Side-chain swaps in a nanobody against a Cupriavidus DUF2147 protein

Target, a DUF2147 domain-containing protein from Cupriavidus: MDRIRLLLLLTFTALHPLAWAAELSESDAGTYEWLKEDRTPMGVLYRFSRSGNKWVAFGKLPGKDWKAVSCDPGCEYRNSTAKEIQTYFPPSFREHNELACIQNMAQVFCRFTPVNEPRSRGYIFIVLVTGKPLPVRTRRLN

Starting nanobody: QVQLQESGGGLVQPGGSLRLSCAASGTIVSLVPMGWYRQAPGKERELVASISPDGSTYYAESVEGRFTISRDNVKNTLYLQMNSLKPEDTAMYYCRDFVFGSWGQGTQVTVSS

A model of the two together, with the target as the first chain:
């Protein structure tokens, strides 16, 4: 009786989806650009690198120099939780892609890797301003 | 270096209107997420309104329908039009650049009879 009930609980927990949030790694460091809806450059660049266990980012606007992404407490990049990632992407996208994201209070930077074609991985930014998340088309430059 | 300068605050009666301005340099208000925060005495700063590069806006429930965020790309300036002001809108108002994390020095809004 109790062993059968325990086995049924284990089978229900075996159906529970595992956390799919992978982590960004050194290979994701690089320079990225924001694109307009028509896929032409918006002129906004971000450069990410690893420094120890931290992600460090610099941004560049048209006609301006590179500047460190900085803010008050809570603006450091951290790994996004699986729960947070579920709020950024529709279920159909999450089902077809492995997602790894970092975020601060203002934006999310994600790698998506299609489960059926892993070599077609890409990157996307999501603007967070405590409203509806806004995805931004993105291209890796190096 | 990003610099943000707020202006347009003041003393106003309940039901009145004010327009706040945030003159920006070192950033481009049309290309980064921008927002307005407020802080009443003894309270934490709270997001009031924000605008994303594509023009999408967000408003806190307490101000929706009364406040309007906008920007002028030529002047590189962010605005907050505040209508139907209430005593609970009394606070120091700050603009912010979300990418570089910069804050302005703030402008005081006081709503009292």
């Amino acid at each position: 009786m109790d062993r059968i009930r325990l086995l049924l609980l284990l089978t229900f927990t075996a159906l529970h989806p595992l956390a799919w949030a992978a982590e960004l790694s050194e290979s994701d460091a690089g320079t990225y650009e924001w694109l307009k809806e028509d896929r032409t450059p918006m002129g906004v660049l971000y450069r990410f690198s690893r420094s120890g266990n931290k992600w460090v980012a610099f941004g560049k606007l048209p006609g301006k120099d590179w500047k460190a992404v900085s803010c008050d407490p809570g603006c450091e990049y951290r790994n996004s939780t699986a729960k947070e990632i579920q709020t950024y992407f529709p279920p159909s996208f999450r089902e077809h892609n492995e997602l790894a994201c970092i975020q601060n209070m203002a934006q999310v930077f994600c790698r998506f890797t299609p489960v059926n074609e892993p070599r077609s991985r890409g990157y996307i930014f999501i603007v967070l301003v405590t409203g509806k998340p806004l995805p931004v088309r993105t291209r890796r430059l190096n | 270096q990003v610099q943000l300068q707020e202006s347009g605050g003041g003393l106003v009666q309940p039901g009145g209107s004010l327009r706040l301005s945030c003159a920006a340099s070192g950033t481009i208000v049309s290309l980064v997420p921008m927002g307005w925060y407020r802080q009443a005495p003894g309270k934490e700063r709270e997001l009031v309104a924000s605008i994303s590069p594509d023009g999408s806006t967000y408003y806190a429930e307490s101000v929706e329908g009364r406040f309007t965020i906008s920007r002028d790309n030529v002047k590189n300036t962010l605005y907050l039009q505040m209508n139907s002001l209430k005593p609970e809108d009394t606070a120091m108002y700050y603009c912010r650049d979300f990418v570089f994390g910069s804050w302005g020095q703030g402008t005081q809004v006081t709503v009292s009879s």

The site comprised several target strands and their adjoining loops. At the start, the nanobody's CDR1 lay against the target's Val44, Leu61 and Pro62, CDR2 against Val129 to Gly131, and CDR3 against Tyr46, Gly59, Leu61, Lys67 and Val129. All structures and outcomes described here were computed, not measured. Residues are numbered sequentially along each chain, not by an antibody scheme. Every swap was made in the nanobody, on the running best, with which the resulting candidate was compared.

1. D54Y replaced a CDR2 aspartate that only grazed the target's Leu134. Predicted affinity rose sharply, and the candidate became the running best. Tyr54 hydrogen-bonded to the target backbone at Leu35 and Arg137 and lay against Lys36, Glu37, Met42 and Val136. The ring probably filled space that aspartate could not reach, while removing a negative charge near the target's Glu37.

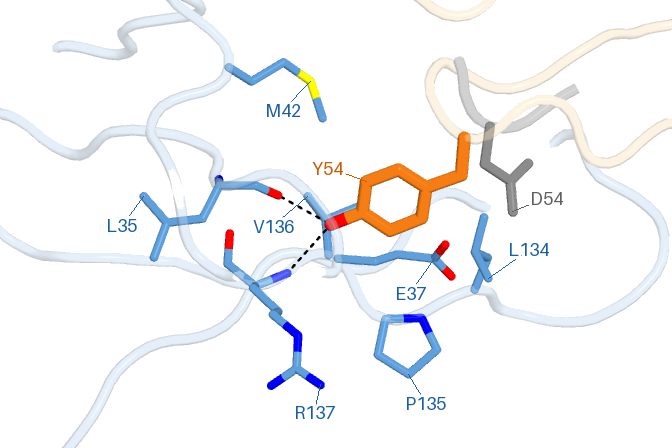
D54Y beside the target's Leu35, Glu37, Met42 and Arg137, with the old side chain gray, the new one orange and target residues blue. The close-ups each come from a single predicted structure, whose polar contacts are dashed; only those that persist from model to model count as bonds in the text.

2. L31I altered a CDR1 leucine resting on the target's Met42, Val44 and Pro62. The candidate underperformed in silico. Isoleucine kept the same partners, so the contacts did not explain the loss; its branch near the backbone may have fitted this hydrophobic patch less comfortably.

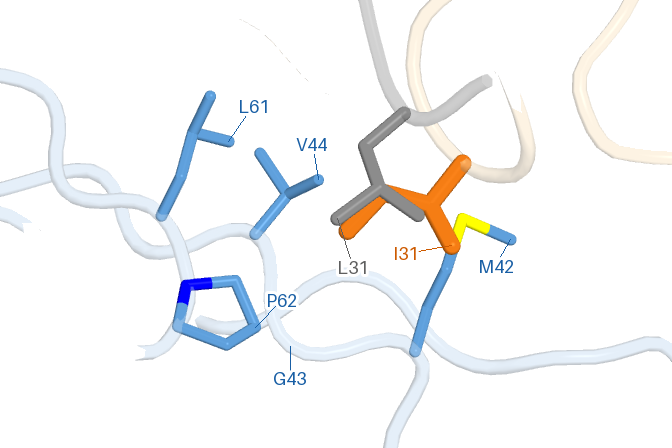
L31I with the target's Met42, Val44 and Pro62.

3. F98Y added a hydroxyl to a CDR3 ring that touched the target's Ala106 and Val129. Predicted affinity fell. Tyr98 retained only Val129, and the binder's Leu31 lost the target's Val44. A polar group was probably unwelcome on this nonpolar surface.

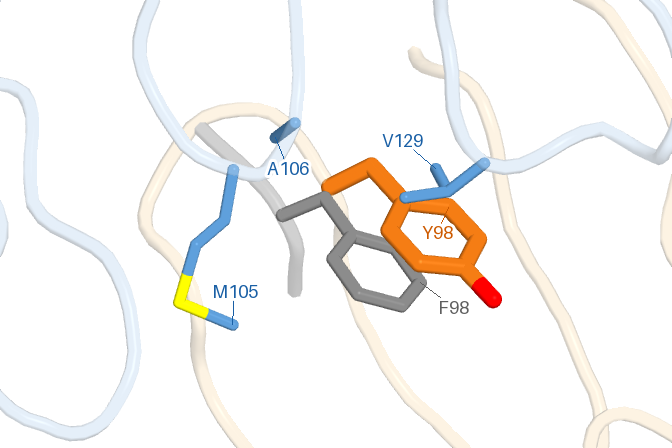
F98Y with the target's Ala106 and Val129.

4. F98M+F100H replaced both CDR3 phenylalanines. Phe98 touched the target's Ala106 and Val129, while Phe100 met Gly59, Leu61 and Lys67 and formed a backbone hydrogen bond with Ser70. The candidate underperformed badly in silico. It could not be placed reliably on the target, so its contacts were unknown. Losing both hydrophobic rings plausibly unseated the loop, but neither swap could be blamed individually.

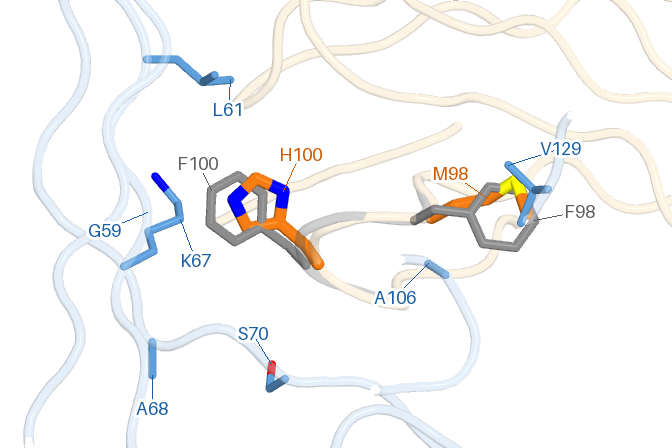
F98M+F100H laid onto the earlier design's pose, with the target's Leu61, Lys67, Ala106 and Val129.

5. V99F enlarged a CDR3 residue whose only partner was the target's Tyr46. This candidate outperformed the running best in silico and replaced it. Phe99 kept Tyr46 and also reached the target's Trp34, Val44, Gly59 and Leu61, suggesting that it filled a hydrophobic hollow. Elsewhere, the binder's Ser50 shifted its hydrogen bond from the target backbone at Val129 to Thr130, and the binder's Tyr37 bonded to the Val129 backbone.

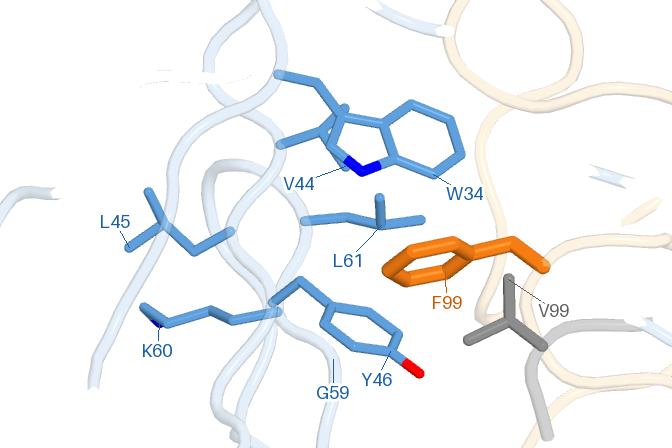
V99F among the target's Trp34, Val44, Tyr46 and Leu61.

6. L31F put a ring in place of the leucine, which now touched the target's Val44 and Pro62. Predicted affinity fell steeply. Phe31 added the target's Met42, but the binder's Tyr37, Leu47 and Ser50 lost their contacts with the target's Val129 and Thr130. The extra bulk may have tilted the nanobody away from that loop.

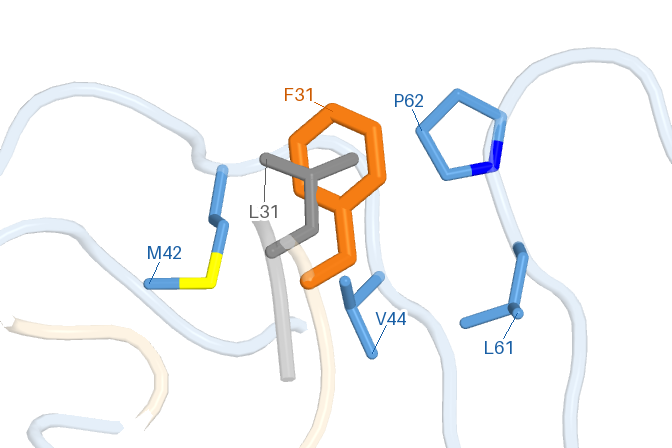
L31F with the target's Met42, Val44 and Pro62.

7. L31F+P33M combined the same swap, opposite the target's Val44 and Pro62, with replacement of a CDR1 proline that contacted the target's Trp34 and Leu134. The candidate underperformed by a wide margin in silico. Its modelled position was too uncertain for contacts to be assigned. Because L31F alone had already been costly, the effect of methionine remained unknown.

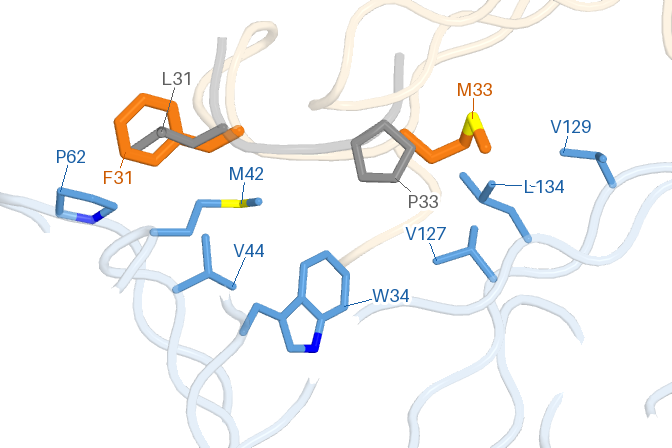
L31F+P33M with the target's Trp34, Val44, Pro62 and Leu134.

8. G26N+G101L gave side chains to two glycines. Gly26 in CDR1 had brushed the target's Leu61, and Gly101 in CDR3 its Ser70 and Asp72. Predicted affinity rose, and both swaps were carried forward. Asn26 lay against the target's Lys67, and Leu101 against Val69, Ala106 and Gln107. Added contact or reduced loop flexibility could have helped, but this candidate did not separate the two swaps.

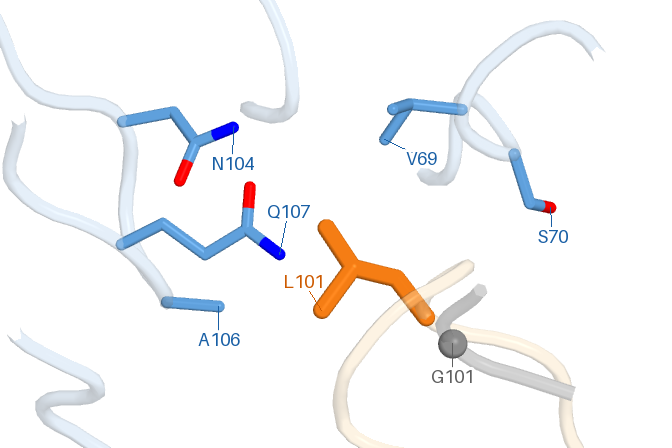
G101L with the target's Val69, Ala106 and Gln107.

9. S56R lengthened a CDR2 serine that made only marginal contact with the target's Leu134. The candidate underperformed in silico, even though Arg56 formed a salt bridge with the target's Glu37. The ion pair may not have repaid the cost of desolvating and immobilizing a long, charged side chain.

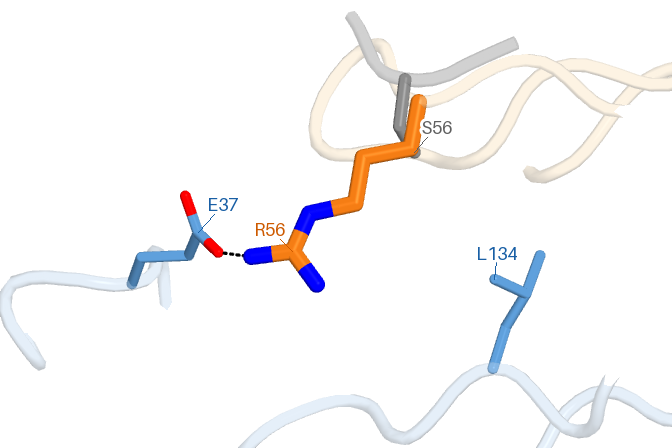
S56R with the target's Glu37 and Leu134.

10. I28F changed a CDR1 isoleucine lying against the target's Leu61 and Lys64. Predicted affinity held steady, and the running best stood. Phe28 additionally reached the target's Pro62, but the binder's Asn26, Val32 and Phe98 each lost an interaction, perhaps cancelling any benefit.

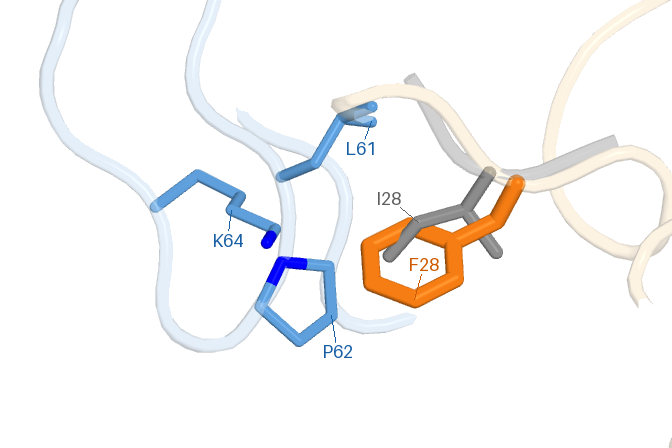
I28F with the target's Leu61, Pro62 and Lys64.

11. S52V replaced a CDR2 serine in contact with the target's Leu134. A large fall in predicted affinity followed. Val52 still touched Leu134, but the binder's Pro33 moved from that residue to Val127, and its Leu47 and Ser50 lost interactions with the target's Thr130. The position may have been too cramped for a branched side chain.

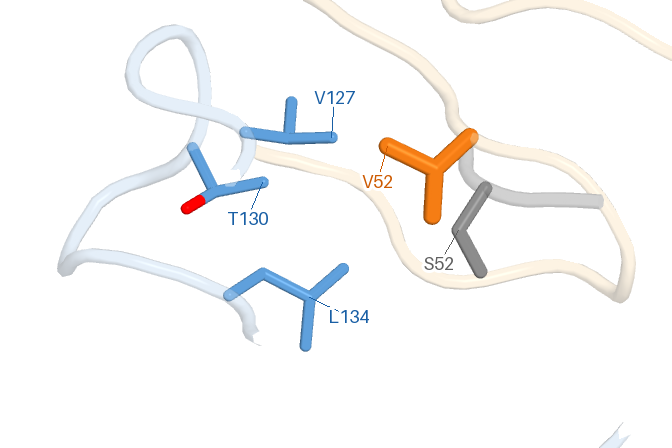
S52V with the target's Val127, Thr130 and Leu134.

12. L101T shortened the leucine that met the target's Val69, Ala106 and Gln107. The candidate underperformed in silico. Thr101 only skimmed the target's Ser70 and Ala106, and the binder's Asn26 and Val32 lost their partners. The cause could have been lost contact or the effect of a β-branched residue on the loop's shape.

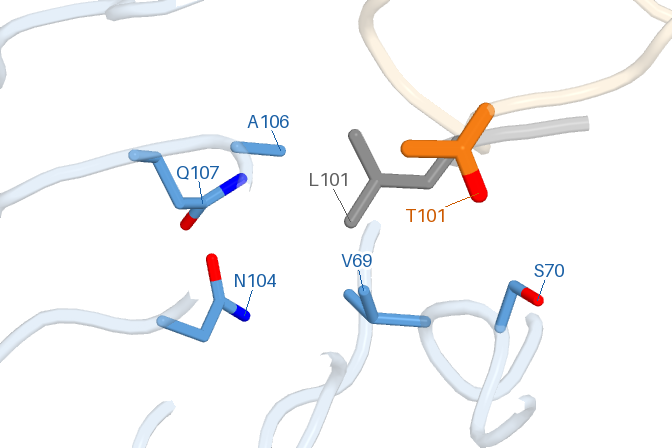
L101T with the target's Val69, Ser70, Ala106 and Gln107.

13. I28T placed a smaller, polar residue where isoleucine touched the target's Leu61 and Lys64. Predicted affinity was essentially unchanged, and isoleucine was kept. Thr28 scarcely reached either partner. Since enlarging and shrinking this side chain were both tolerated, it probably contributed little.

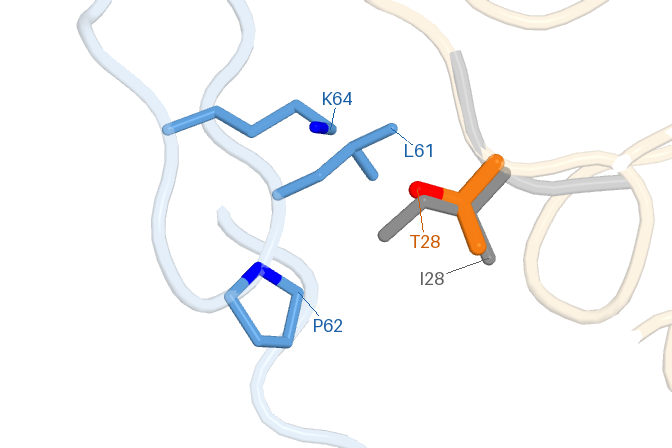
I28T with the target's Leu61, Pro62 and Lys64.

14. F98Y was tested in the newer background, where Phe98 touched the target's Val127, Val129 and Thr130 and made a backbone hydrogen bond with Gln107. Predicted affinity fell heavily. Tyr98 kept all but Thr130, to which the binder's Ser50 also lost its hydrogen bond. As in candidate 3, the hydroxyl seemed poorly accommodated beside the target's Val129.

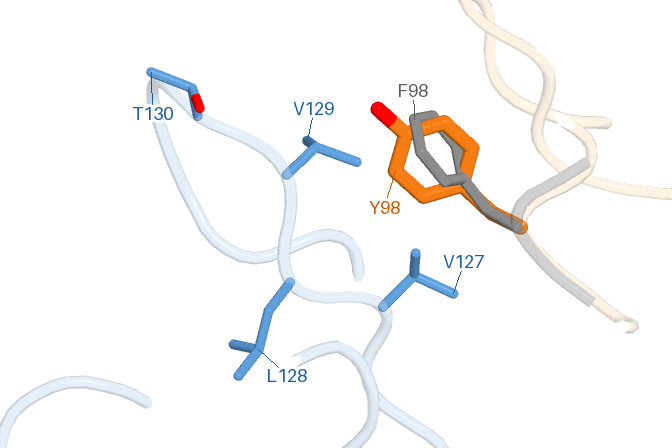
F98Y with the target's Val127, Val129 and Thr130.

15. P33R introduced a charge in place of the proline adjoining the target's Trp34 and Leu134. In silico, the candidate underperformed severely. Arg33 touched the target's Val129 instead and formed no salt bridge, while the binder's Ser50 lost Thr130. A long, charged side chain probably suited this hydrophobic spot much less well than a compact, rigid ring.

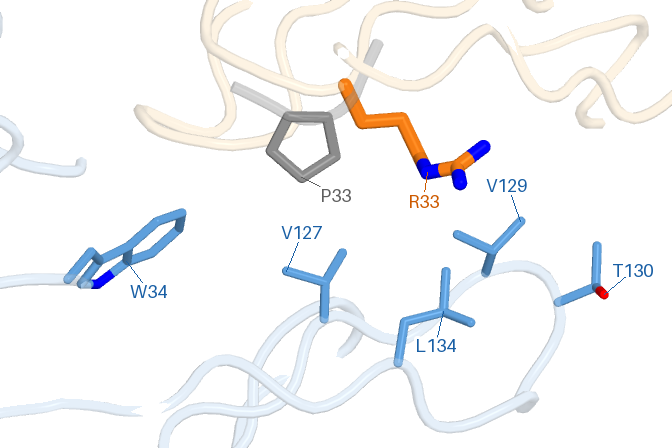
P33R with the target's Trp34, Val129 and Leu134.

16. S52G+F99T trimmed the serine beside the target's Leu134 and the phenylalanine among its Trp34, Val44, Tyr46, Gly59 and Leu61. Predicted affinity stayed about level, and neither swap was adopted. Gly52 just reached the target's Thr130, while Thr99 touched and hydrogen-bonded to Tyr46. That bond, or a benefit from glycine, may have offset the lost ring; the two effects could not be separated.

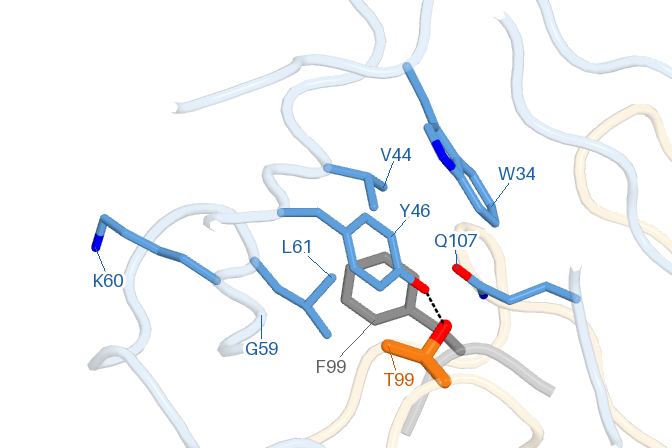
F99T with the target's Trp34, Val44, Tyr46 and Leu61.

17. L101N put an amide in place of the leucine contacting the target's Val69, Ala106 and Gln107. The candidate performed on a par with the running best in silico and was not adopted. Asn101 had no persistent partner, although the binder's Phe100 picked up the target's Val69. Leucine's contacts therefore appeared dispensable, making loop shape the likelier explanation for threonine's result.

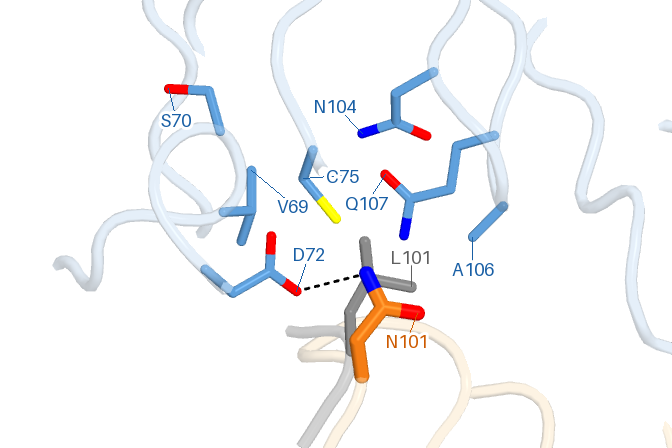
L101N with the target's Val69, Ser70, Ala106 and Gln107.

The best design overall was candidate 8, carrying G26N+D54Y+V99F+G101L. Its interface was modelled with confidence, and its predicted affinity was far above that of the starting nanobody.

Final nanobody: QVQLQESGGGLVQPGGSLRLSCAASNTIVSLVPMGWYRQAPGKERELVASISPYGSTYYAESVEGRFTISRDNVKNTLYLQMNSLKPEDTAMYYCRDFFFLSWGQGTQVTVSS

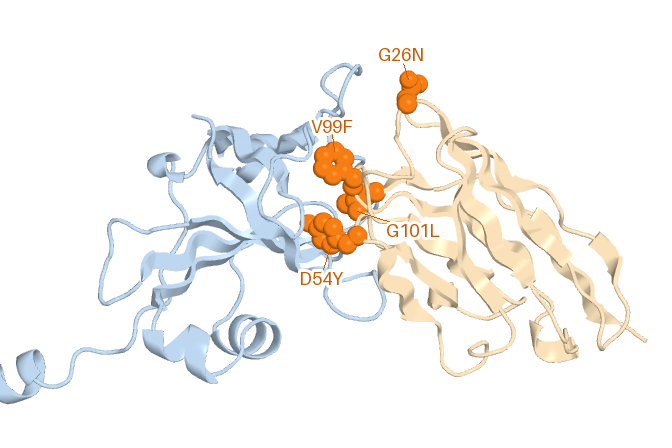
The final complex, with the target pale blue, the nanobody pale orange and the side chains that differ from the start as orange spheres.

The predictions favored aromatic contact across the site. Binder position 54 gained most, with a tyrosine that both covered the target's Lys36, Glu37 and Met42 and hydrogen-bonded to its backbone at Leu35. In CDR3, phenylalanine was preferred at 98, against the target's Val127 and Val129, and over valine at 99, beside Trp34 and Tyr46, although threonine sufficed there when paired with Gly52. Phe100 covered the target's Gly59, Leu61 and Lys67 but was never changed alone.

Around these rings, the predictions favored leucine at binder position 31, proline at 33 and a small residue at 52. Position 28 was permissive, 101 accepted leucine or asparagine, and the value of Asn26 alone was untested. The choices to avoid, by the same predictions, were isoleucine or phenylalanine at 31, arginine at 33 or 56, valine at 52, tyrosine at 98, threonine at 101 and the joint loss of Phe98 and Phe100.